# Substitutions in a nanobody against a ChrR cupin-like protein

The target is the ChrR Cupin-like domain-containing protein from Rhodococcus jostii.

Target sequence: MPKPEMEFHRTQARWVQPEDAAPGVWEQQLSHDPETGDTSLLQRYDPGTRTTAGVITHEFWEEVLLLEGDLRDITLNRTFTAGMYACRPPGMRHGPYLSTLGCLMFVNTRYPTGA

Starting nanobody, numbered sequentially along the chain: QVQLVESGGGLVQAGGSLRLSCAASGRTSDLNIMGWFRQAQGKEREFVATISVRRGRLYYTNSVKGRFTISRDDATNTVYLQMNSLKPEDTAIYYCAAVRNVYTNGIYFDDGDVYWGQGTQVTVSS

In silico complex, binder last:
């Protein structure tokens, strides 16, 4: 089944803590394609949240729009804030991150075709 | 640029109350989150409370829940921290912090910064 047809609706208030994420990282799935694994979600960092040590890579394309707050890439020593956008191809090295005031992000992940 | 000026600190007996203020000036139309941090002597700066400017979402560190209240006056870009039932362990320099959106006028590139005030001392005596 592809992603469902969903018009504007209130997002659910239920946040879940991903199993392998650092304390203070929360996610809310918005839509999911069970055949491809493609997902859209909200991701929230509580104030003071630091991701686990080490550079992050993913096997999927990841697009991120920062909606609120701050996110510091520790490797680059650069702080990103609301309104900024990232597009990460599979294998792109990024992070780790620290959020000082907390942040909220829209995240879309999609797997390469034919993978 | 955003400038933050704290006020309202001082000496108070345990059990007492203080209200801190943080006035923001400069490019304030894009303020996104404001908050309070504190640093006791010899310790790392720690999160106390934050408020999302548009959504009003509040966060508190566990040790202050039920005693401290963060609030904001939209008209004056001022954030308050009402501190009740103060304890000696609340003694610290309290810092205001803020972040703003970088999305302006279709030109997106403005490195993000967390802005900090100079701090205001709160001392709670037993």
């Amino acid at each position: 089944m592809p992603k469902p047809e969903m018009e504007f609706h209130r997002t659910q208030a239920r946040w879940v803590q991903p199993e392998d994420a650092a304390p203070g990282v929360w996610e809310q799935q918005l839509s999911h394609d069970p055949e491809t694994g493609d997902t859209s979600l909200l991701q929230r960092y509580d104030p003071g949240t630091r991701t686990t040590a080490g550079v992050i890579t993913h096997e999927f394309w990841e697009e991120v729009l920062l909606l609120e707050g701050d996110l510091r890439d520790i490797t680059l020593n650069r702080t990103f804030t609301a309104g900024m956008y990232a597009c990460r191809p599979p294998g792109m090295r990024h992070g780790p991150y620290l959020s000082t005031l907390g942040c909220l992000m829209f995240v879309n992940t999609r797997y390469p075709t034919g993978a | 640029q955003v400038q933050l000026v704290e006020s309202g600190g001082g000496l108070v007996q345990a059990g007492g109350s203080l209200r801190l203020s943080c006035a923001a000036s400069g490019r304030t139309s894009d303020l996104n989150i404001m908050g309070w941090f504190r640093q006791a002597q010899g310790k790392e700066r720690e999160f106390v409370a934050t408020i999302s400017v548009r959504r009003g979402r509040l966060y508190y560190t566990n040790s202050v829940k039920g005693r401290f209240t963060i609030s904001r006056d939209d008209a004056t870009n001022t954030v308050y921290l009402q501190m009740n039932s103060l304890k000696p362990e609340d003694t610290a320099i309290y810092y205001c912090a803020a972040v703003r959106n970088v999305y302006t006028n279709g030109i997106y590139f403005d490195d993000g910064d967390v802005y900090w005030g100079q701090g205001t001392q709160v001392t709670v005596s037993s």

All structures and binding changes described here are computed predictions, and none is measured.

1. Problem: In the nanobody's CDR1, N32 rests against target E68 and hydrogen-bonds to the G69 backbone. In CDR3, V102 pairs backbones with target A82 and touches M84. What does N32V/V102S do? Solution: Computed binding goes down sharply, and the start remains the parent sequence. The candidate has no reliable placement. Valine cannot form a side-chain hydrogen bond and serine offers less nonpolar surface, so either could contribute.

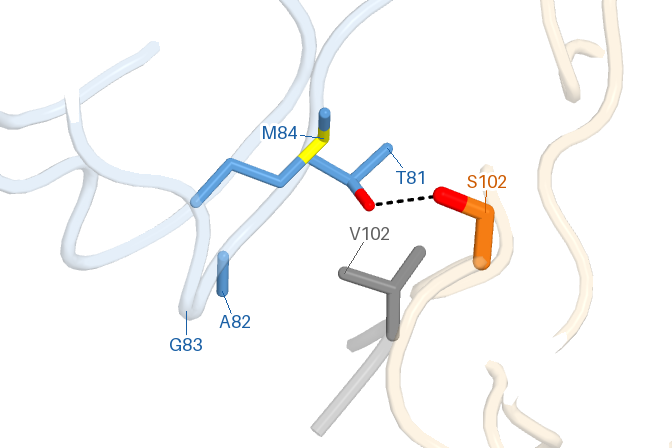
V102S beside target T81, A82, G83 and M84, with the old side chain gray, the new one orange and target residues blue. Here and below, any dashes link polar atoms that lie close in one sampled model; a bond that most other predictions lack is treated as absent in the text.

2. Problem: In CDR3, D110 grazes target M84, while G112 makes a backbone hydrogen bond with target T79. How does D110Y/G112S fare? Solution: Computed binding goes down. The binding geometry is uncertain, but the loop may depend on glycine's flexibility or struggle to accommodate tyrosine.

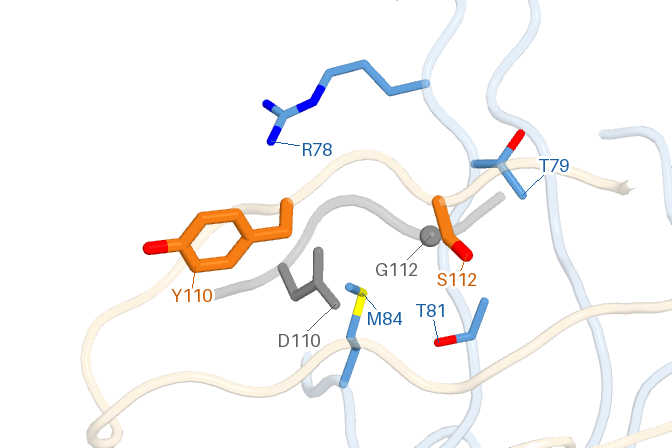
D110Y/G112S near target R78, T79, T81 and M84.

3. Problem: Binder N32 contacts target E68 and G69, and CDR3's N101 lies against target A82. What follows from N32D/N101Q? Solution: Computed binding goes up, and this candidate becomes the parent sequence. Both new residues keep those contacts. Binder R54 gains a hydrogen bond to the target's L67 backbone, while binder Y59 loses one to target R44. D32 puts a negative charge near E68, a cost that the new bond or nearby binder arginines may offset. Neither substitution can be credited alone.

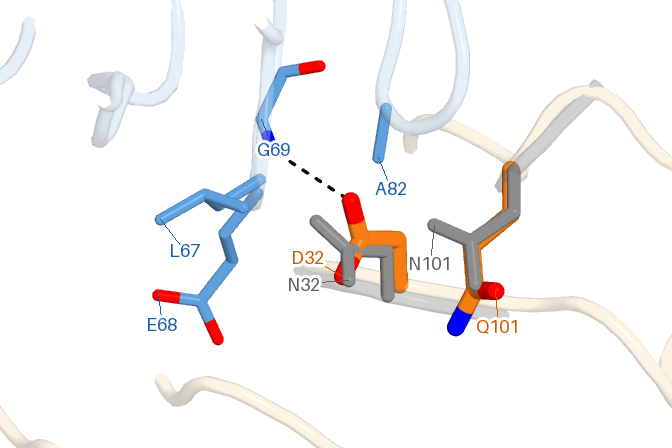
N32D/N101Q with target L67, E68, G69 and A82.

4. Problem: Binder D32 sits against target E68 and bonds to G69, while CDR2's R55 only brushes target L67, E68 and L104. What happens with D32S/R55F? Solution: Computed binding falls steeply. S32 keeps the G69 bond and F55 leans on E68, but the bond from R54 to target L67 disappears, along with some CDR3 packing. Removing a positive charge beside acidic E68 is a plausible cost.

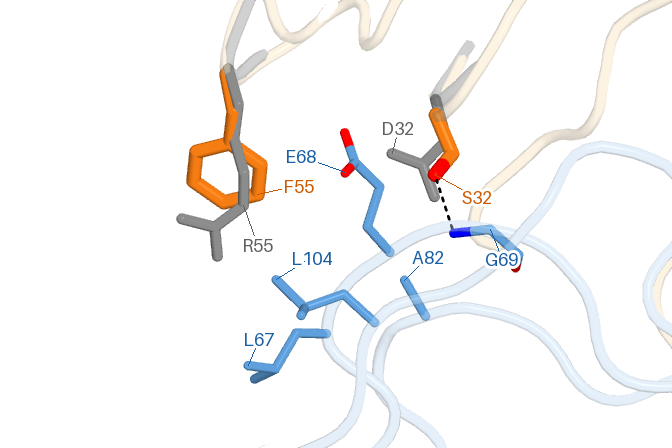
D32S/R55F among target L67, E68, G69, A82 and L104.

5. Problem: Binder D32 meets target E68 and G69, and binder V102 meets target A82 and M84. Where does D32S/V102T lead? Solution: Computed binding goes down. The bonds to G69 and A82 survive, and T102 adds one to target T81, but these residues no longer touch E68 or M84. Both D32S candidates lose R54's bond to target L67, suggesting that aspartate helps position that arginine.

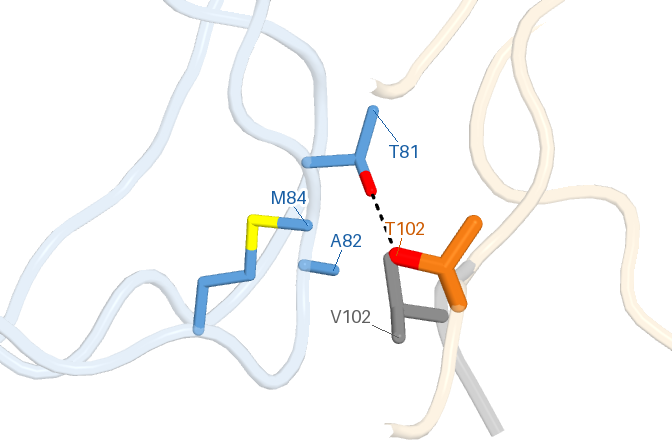
V102T beside target T81, A82 and M84.

6. Problem: CDR2's S52 hydrogen-bonds to target E68, and binder V102 contacts target A82 and M84. What do the positive charges of S52K/V102R bring? Solution: Computed binding drops. K52 touches E68 without forming a salt bridge, and binder D32 and I33 lose their packing there. R102 keeps the A82 bond but leaves M84. Lysine may be too long for a spot where serine fits.

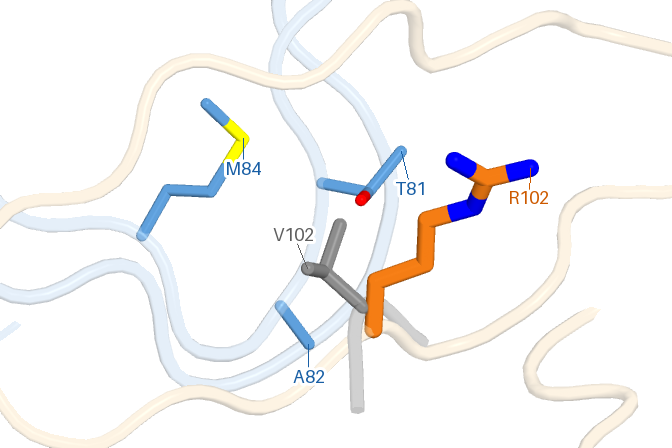
V102R beside target T81, A82 and M84.

7. Problem: CDR1's I33 nestles against target E68, G69 and L101, and binder S52 bonds to E68. Does I33V/S52T change anything? Solution: Computed binding stays about level, and the parent sequence is retained. V33 keeps only L101, and T52 touches E68 without the hydrogen bond. The thinner contacts do not explain the steady result.

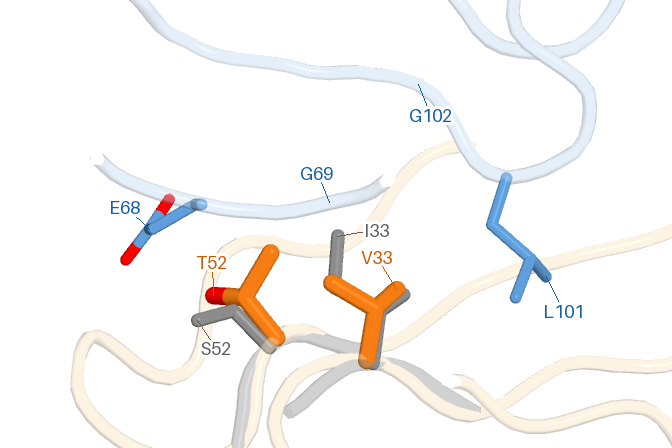
I33V/S52T with target E68, G69, L101 and G102.

8. Problem: Binder I33 contacts target E68, G69 and L101, and CDR3's A98 just reaches L101. What is the effect of I33D/A98G? Solution: Computed binding goes far down, with no dependable arrangement of the complex. Aspartate probably sits poorly between an acid and a leucine, and glycine may loosen the base of CDR3.

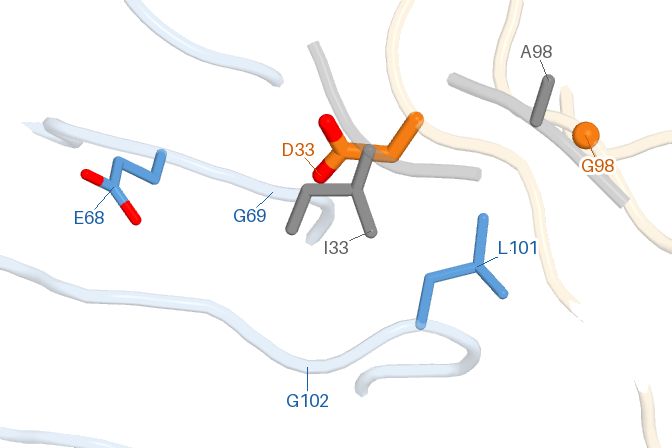
I33D/A98G with target E68, G69, L101 and G102.

9. Problem: CDR2's R54 bonds to the backbone of target L67, and binder G112 to that of target T79. How does R54I/G112W compare? Solution: Computed binding declines. I54 finds no lasting contact. W112 lies against target R78 and T79, but the backbone bond is gone, as is binder D111's salt bridge to R78. The added bulk apparently cannot replace these polar links.

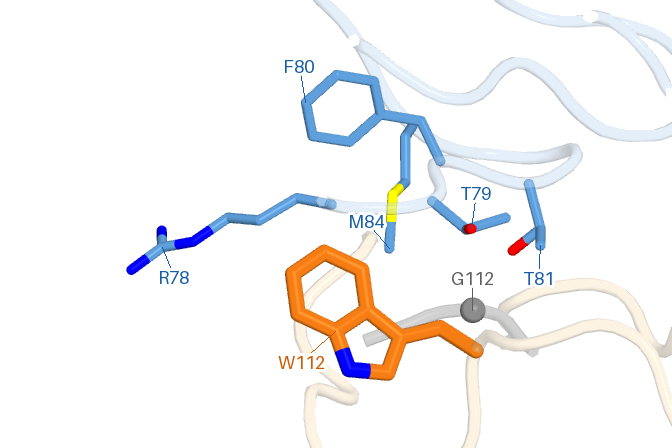
G112W near target R78, T79, F80, T81 and M84.

10. Problem: At the base of CDR3, A97 rests on target L101 and A98 skims it. What comes of A97M/A98Y? Solution: There is a large drop in computed binding. The nanobody cannot be placed with confidence, perhaps because two large side chains crowd the interface or distort the loop.

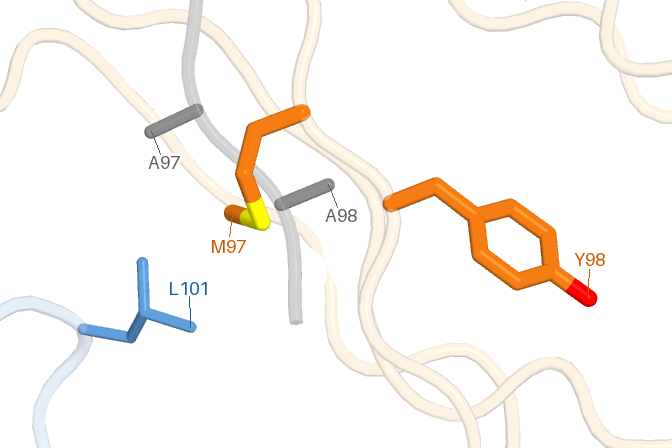
A97M/A98Y beside target L101.

11. Problem: CDR2's T50 touches target P47, while CDR3's V99 fits among target G69, T81 and L101. What does T50D/V99F do? Solution: Computed binding goes down heavily, and the new contacts are too uncertain to read. A charge against proline could be costly, as could a ring in valine's space.

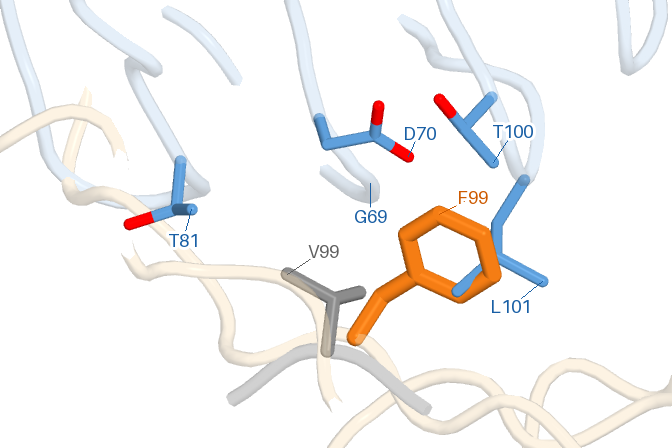
V99F laid onto the parent sequence's pose, with target G69, D70, T81, T100 and L101.

12. Problem: Binder D32 contacts target E68 and G69, and CDR3's V114 lies against target D70 and T100. How does D32N/V114S turn out? Solution: Computed binding plunges, leaving no trustworthy pose. The starting nanobody accommodates N32, so lost valine packing is a reasonable suspect, although the two effects are not separated.

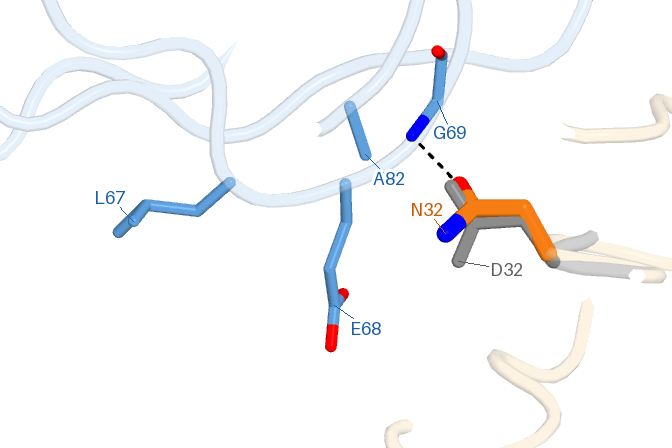
D32N with target L67, E68, G69 and A82.

13. Problem: Binder S52 hydrogen-bonds to target E68, and CDR3's D111 forms a salt bridge with target R78. What follows from S52K/D111S? Solution: Computed binding goes down sharply. K52 merely touches E68, S111 has no stable partner, and binder R54 loses its bond to target L67. Disrupting polar links in two loops at once may explain the size of the fall.

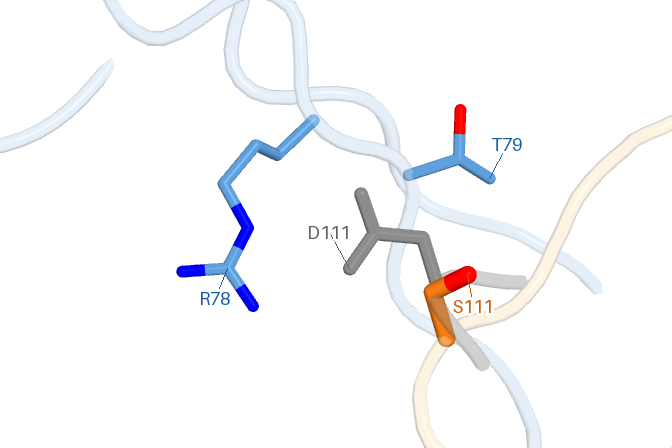
D111S near target R78 and T79.

14. Problem: Binder I33 touches target E68, G69 and L101, while CDR3's R100 makes only glancing contact with target T81. What happens with I33V/R100L? Solution: Computed binding goes up, making this candidate the parent sequence. V33 retains E68 and L101, and L100 hydrogen-bonds to T81 through its backbone, as R100 does in the starting design. Since I33V/S52T is neutral, leucine may be helping by settling the loop, but it is not tested alone.

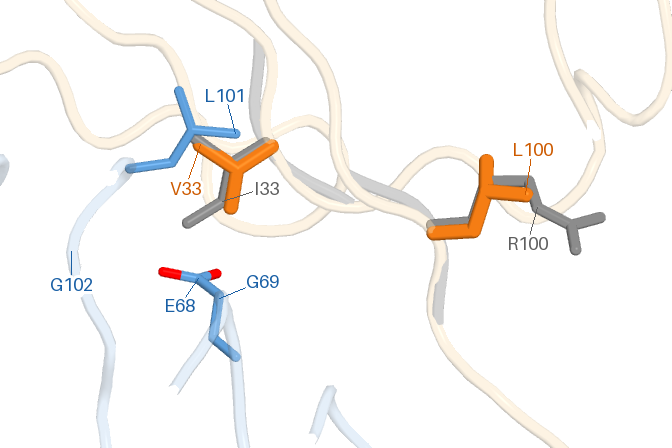
I33V/R100L with target E68, G69, L101 and G102.

15. Problem: Binder A98 grazes target L101, and binder V102 now holds only its backbone bond with target A82. What is the effect of A98V/V102G? Solution: Computed binding is essentially unchanged, so the parent sequence stays. V98 still only skims L101, and G102 preserves the A82 bond, which needs no side chain. That may explain the tolerance here, though not the losses in the other candidates altered at 102.

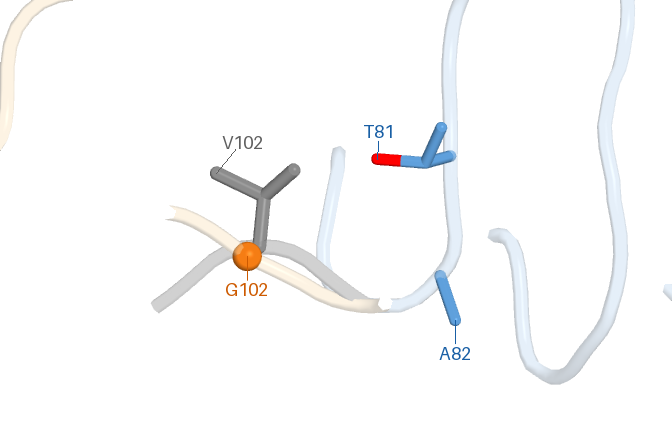
V102G beside target T81 and A82.

The best design is candidate 14, carrying N32D/I33V/R100L/N101Q. Its computed binding is far above that of the start, and its interface is predicted with moderate confidence.

Final sequence: QVQLVESGGGLVQAGGSLRLSCAASGRTSDLDVMGWFRQAQGKEREFVATISVRRGRLYYTNSVKGRFTISRDDATNTVYLQMNSLKPEDTAIYYCAAVLQVYTNGIYFDDGDVYWGQGTQVTVSS

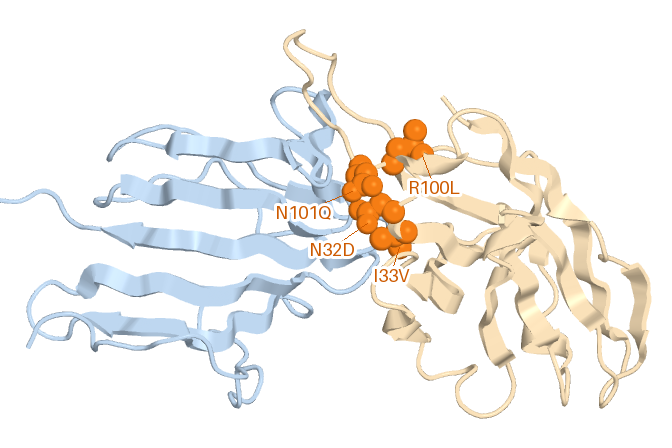
The final complex, with the target pale blue, the binder pale orange and the side chains of N32D/I33V/R100L/N101Q as orange spheres.

The predictions favor a binder that surrounds target E68 with a small residue such as S52 and the positive charges of R55 and R57, while D32 and R54 bond to the neighboring target backbone. Around target T100 and L101, they favor compact nonpolar side chains at binder positions 33, 99 and 114, supported by framework F37 and W116. Binder F47, T50 and Y59 cover target P47.

Along CDR3, the favored design uses the backbones of L100, V102 and G112 to hold target T81, A82 and T79, with Q101 against A82 and acidic D111 paired with target R78. Because substitutions come in pairs, individual warnings are tentative. Still, the predictions argue against acids at binder positions 33 and 50, lysine at 52, bulky residues at 97 to 99 or 112, serine at 114, and removing the charges at 54, 55 or 111.